The target is an MmcQ/YjbR family DNA-binding protein from bacteria.

Target sequence: MTATKALTIDQLDTLCAALPGATRSIKWEVDLVWSVGGKMFVVYCTLGPERGRLSFKVDTDRFLELSDQPGMMAAPYMARAFWICVSEPERYASRTLAEHVRHSYTLVRSRLSKRMQASLPDA

Starting minibinder sequence: MISKKEMIRIIREIIKKNGGEFTDEVEEEFTKLMQKKGVPKKEIFAFLKIFYYQWQLGFDDIKFQ

All structures and binding effects described here are computed predictions, not laboratory measurements.

What happens when L48M and I50L are made together in helix 3 of the starting binder, the first template?

Result: Predicted binding is about the same, and the template stays. M48 lies against target W28 and L50 against target Y77, as their predecessors do, so both spots seem to tolerate a similar hydrophobic side chain.

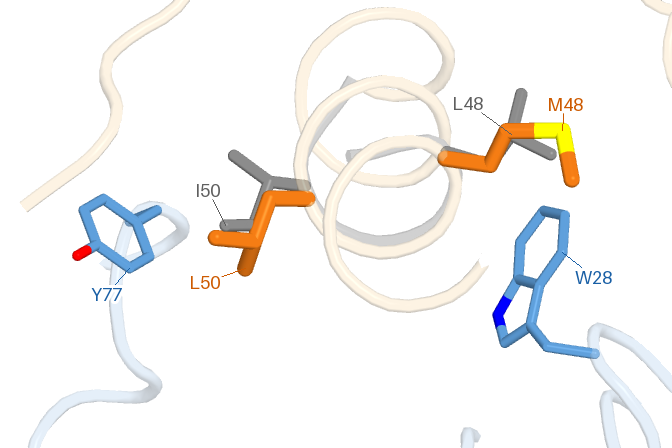
L48M and I50L beside target W28 and Y77, with old side chains gray, new ones orange and target residues blue. Each close-up shows one of several predicted models, with close polar atoms joined by dashes; only those that persist from model to model count as bonds in the text.

What does adding a hydroxyl through F45Y do?

Result: The modelled interaction holds steady, and the edit is not kept. Either ring reaches from helix 3 to target W28 and E29, and the hydroxyl finds no new partner.

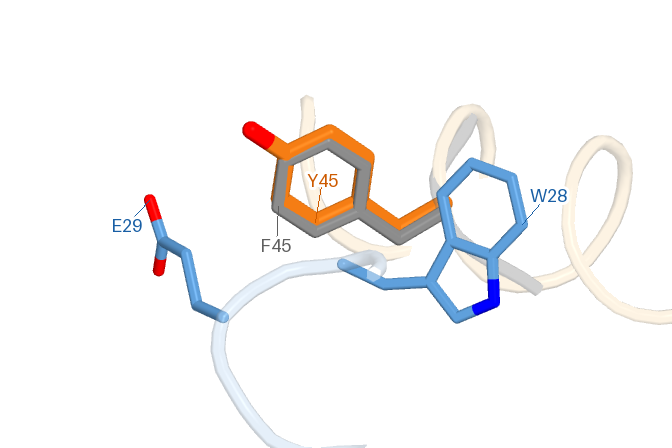
F45Y beside target W28 and E29.

How do F59I and Q65N fare in the binder's tail loop?

Result: Predicted binding hardly moves, so the template stands. F59 touches target R80 and A81, whereas I59 reaches only R80, and position 65 merely grazes target Y77 either way. Binder Q54 and K63 lose their contacts with R80, one of them a potentially repulsive pairing of positive charges.

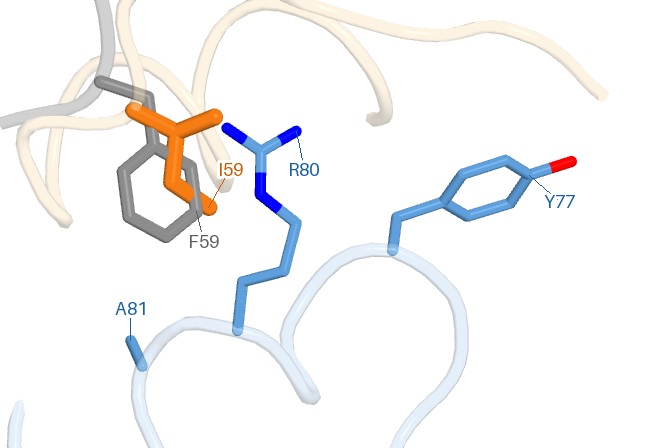
F59I with target Y77, R80 and A81.

What if L57K places a charge on helix 3?

Result: The edit is predicted to diminish binding and is dropped. L57 nestles among target M40, M78, A81 and W83, but the mutant cannot be placed reliably on the target. Burying a charge in this hydrophobic patch is probably costly.

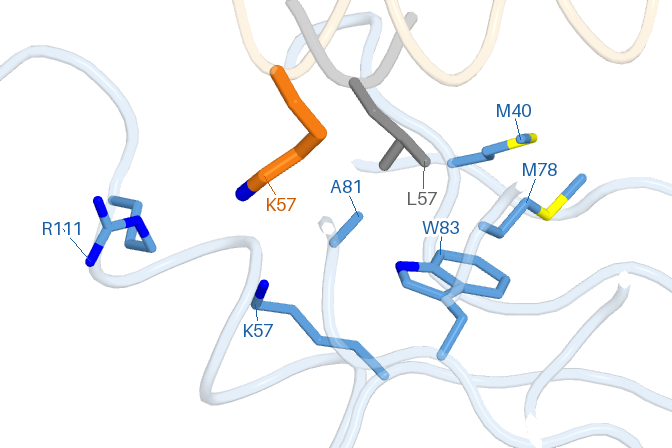
Binder edit L57K with the target's M40, M78, A81 and W83.

What comes of pairing M34L in helix 2 with Q56D in helix 3?

Result: The modelled interaction gets stronger, and this mutant becomes the template. Q56 only rests against target M40. D56 also touches target K39, hydrogen-bonds to it through its own backbone, and bonds to the backbone of M40. Position 34 has no lasting target contact before or after, making Q56D the likelier cause, though the pair does not prove it.

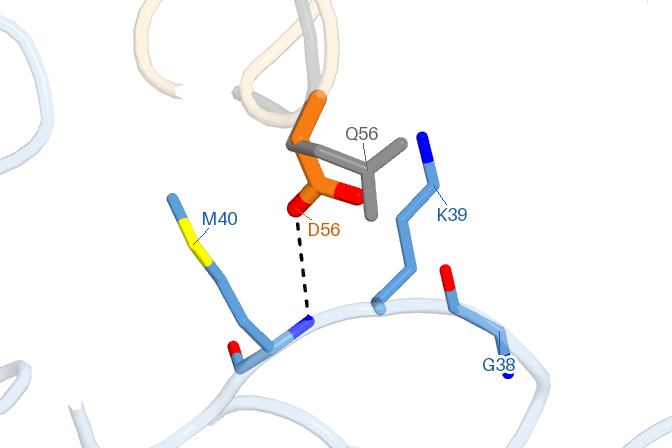
Q56D beside target G38, K39 and M40.

How does the template respond to two hydrophobic edits, D56I and K63L?

Result: The modelled interaction gets weaker, and neither is kept. I56 still touches target M40 but lacks aspartate's hydrogen bonds and its contact with target K39. In the tail, L63 settles against target R80, which K63 only brushes. The missing bonds may explain the decline, but the edits are not separated.

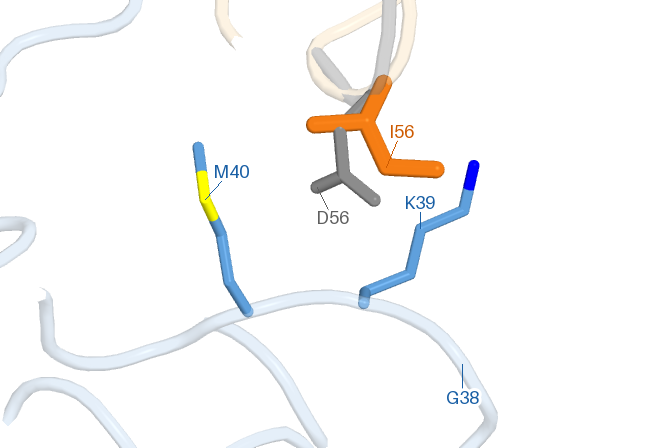
D56I beside target G38, K39 and M40.

What does removing a hydroxyl from helix 3 through Y53F do?

Result: It is predicted to diminish binding, so Y53 stays. The ring keeps target M40, V43 and M78 and trades W28 for W83, but its hydrogen bond to target D31 disappears. Binder Q54 also loses contact with target Y77, and binder D56 no longer rests against M40. New salt bridges from binder D24 and E27 to target K27 apparently do not compensate.

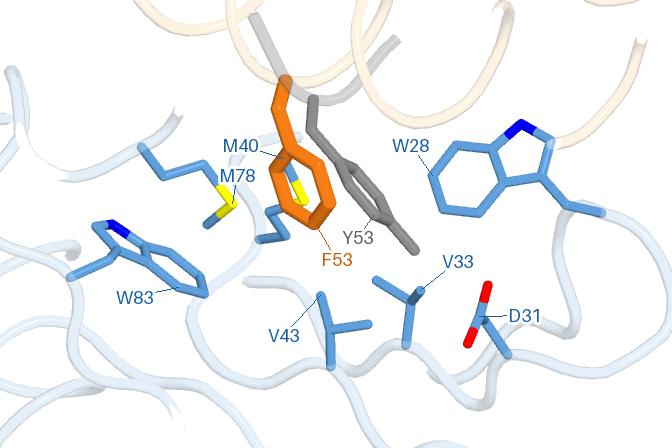
Y53F among target W28, D31, M40, V43, M78 and W83.

What if D56N swaps the acid for its neutral amide?

Result: This edit is predicted to boost binding and enters the template. N56 retains aspartate's contacts with target K39 and M40 and adds a hydrogen bond to the backbone of target G38. An amide can donate a hydrogen bond as well as accept one, which probably suits this stretch of backbone.

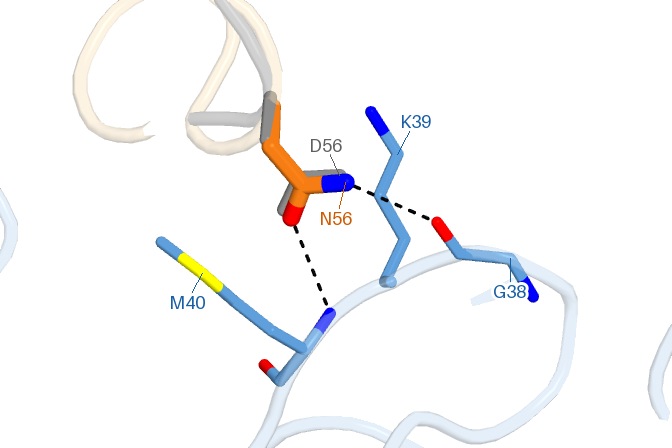
D56N beside target G38, K39 and M40.

How do Q54M and L57V work out together on helix 3?

Result: The modelled interaction gets much weaker, and both are discarded. In the template, Q54 touches target Y77 and hydrogen-bonds to target R80, while L57 occupies the hydrophobic patch. The mutant has no dependable bound arrangement. Methionine's loss of the amide, valine's shorter reach, or both could be responsible.

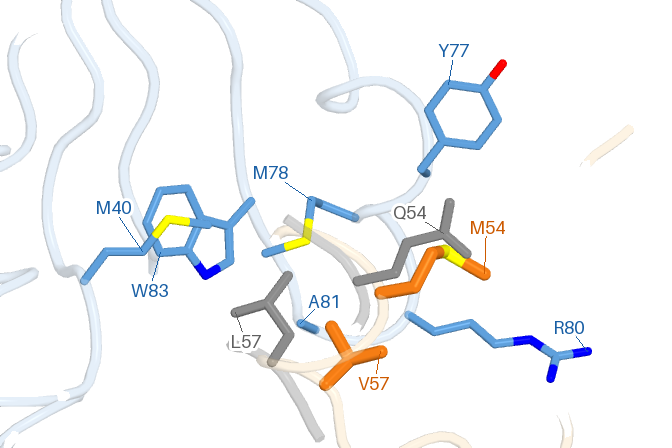
Q54M and L57V with target M40, Y77, M78, R80, A81 and W83.

What follows when Y52H changes the ring at position 52 of helix 3?

Result: The edit is predicted to diminish binding sharply and is left out. Y52 spans target K27 and W28, whereas H52 touches only W28. The smaller, more polar ring probably covers this surface less well, even though binder D24 and E27 gain salt bridges to K27.

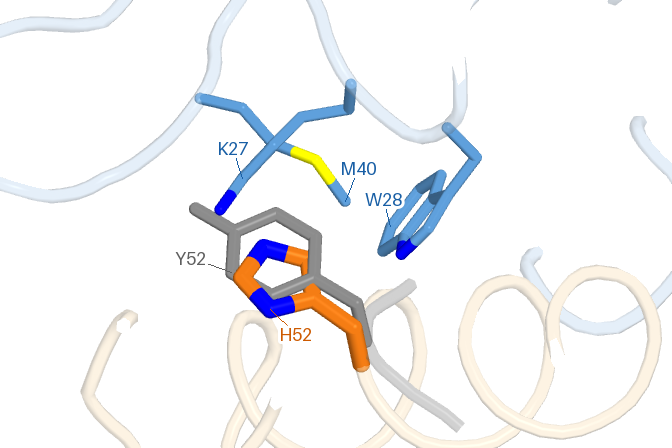
Y52H with target K27, W28 and M40.

What is the effect of taking a charge off helix 3 with K49L?

Result: Predicted binding is essentially unchanged, and K49 remains. Lysine lies against target W28 and forms a salt bridge with target D31. Leucine gives up that bridge but touches target K27, W28, V30 and D31, while binder K41 loses its bridge to target E29. Broader packing may offset the lost charge pairs.

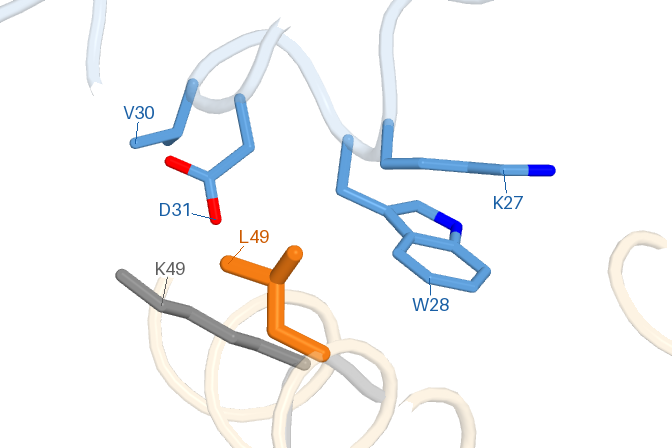
K49L with target K27, W28, V30 and D31.

What if N56Q lengthens the amide side chain by one carbon?

Result: The modelled interaction gets far weaker, so N56 stays. Glutamine still bonds to the backbone of target G38 and touches target M40, but loses the M40 backbone bond and its hold on target K39. With the same amide on both, length appears to matter.

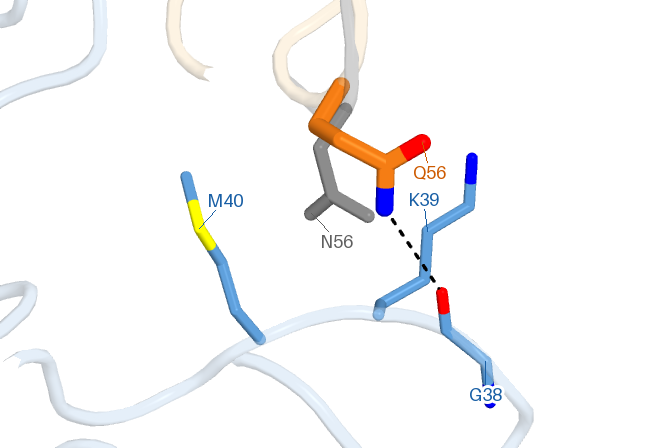
N56Q beside target G38, K39 and M40.

How does a polar ring fare there, in N56H?

Result: It is predicted to diminish binding greatly and is not adopted. H56 only skims target G38 and K39, with none of asparagine's hydrogen bonds, and binder Y53 loses its bond to target D31. The ring probably cannot match the geometry of a short amide.

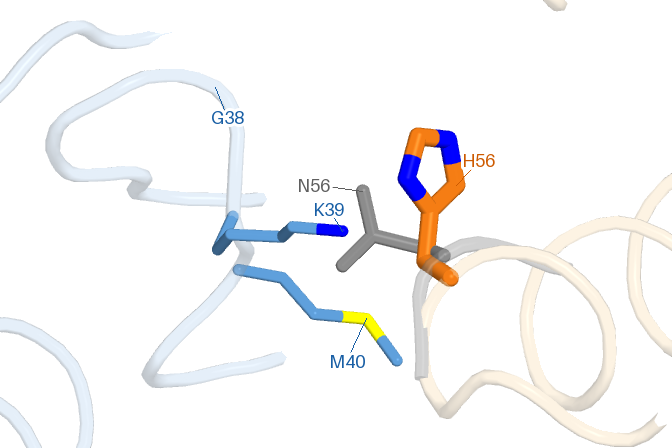
N56H beside target G38, K39 and M40.

What happens when F45A replaces a ring with a methyl side chain?

Result: The modelled interaction gets weaker, and F45 is retained. Phenylalanine covers target W28 and E29, while alanine scarcely reaches W28. Since tyrosine is tolerated here, a large ring seems to be the useful feature.

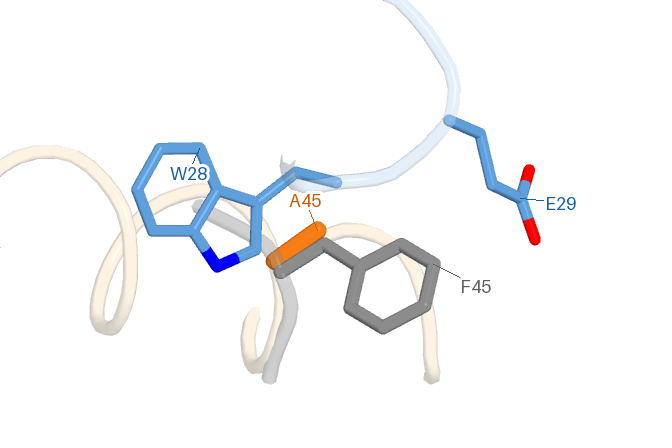
F45A beside target W28 and E29.

What does F64Y do in the tail loop?

Result: The edit is predicted to diminish binding and is set aside. Both rings make only glancing contact with target Y77, so the contacts do not explain the difference.

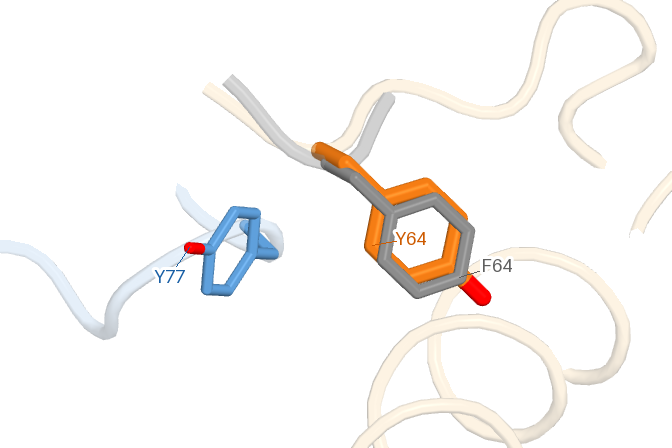
F64Y near target Y77.

How does Y53F fare now that the template carries N56?

Result: The modelled interaction gets stronger, and the edit is kept. F53 gives up the hydrogen bond to target D31, keeps target M40, V43 and M78, and adds target W28. Binder D24 and E27 gain salt bridges to target K27, but they do so in the earlier Y53F mutant too, so these cannot alone explain the reversal. The two templates differ only at position 56. Perhaps N56 anchors the helix so that F53 can reach W28 while the neighboring contacts hold.

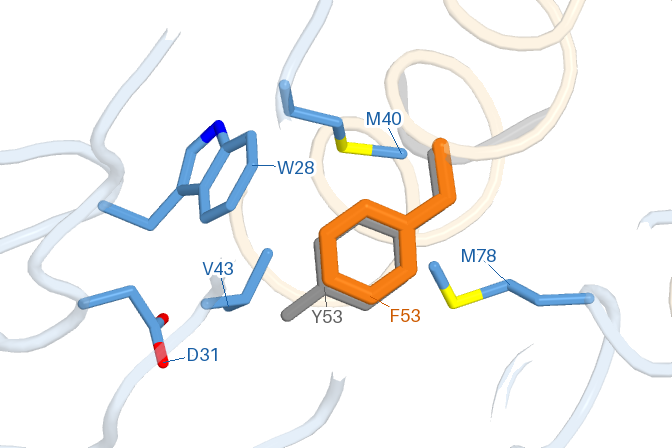
Y53F among target W28, D31, M40, V43 and M78.

This mutant is the best design overall, carrying M34L, Y53F and Q56N relative to the start. Its modelled interaction is far stronger than the starting binder's, and its interface is predicted with confidence.

Final sequence: MISKKEMIRIIREIIKKNGGEFTDEVEEEFTKLLQKKGVPKKEIFAFLKIFYFQWNLGFDDIKFQ

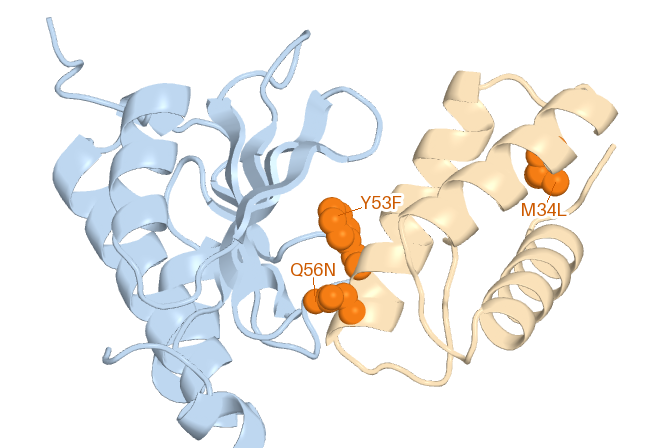
The final complex, with the target pale blue, the binder pale orange and side chains that differ from the start as orange spheres.

The predictions favor a binder whose helix 3 serves three parts of this target. The backbone of target G38 to M40 pairs best with a short amide, asparagine, at binder position 56, with aspartate second. The hydrophobic patch of target M40, V43, M78, A81 and W83 suits leucine at binder position 57 and an aromatic ring at 53: phenylalanine alongside N56, but tyrosine alongside D56. The surface around target W28 favors large rings, with tyrosine at binder position 52 and phenylalanine or tyrosine at 45.

Binder positions 48, 49, 50 and 59 tolerate the hydrophobic replacements tried, and extra salt bridges to target K27 do not rescue a poorer fit elsewhere. The predictions argue against glutamine or histidine at binder position 56, lysine at 57, histidine at 52, alanine at 45 and tyrosine at 64, as well as the pairs D56I with K63L and Q54M with L57V.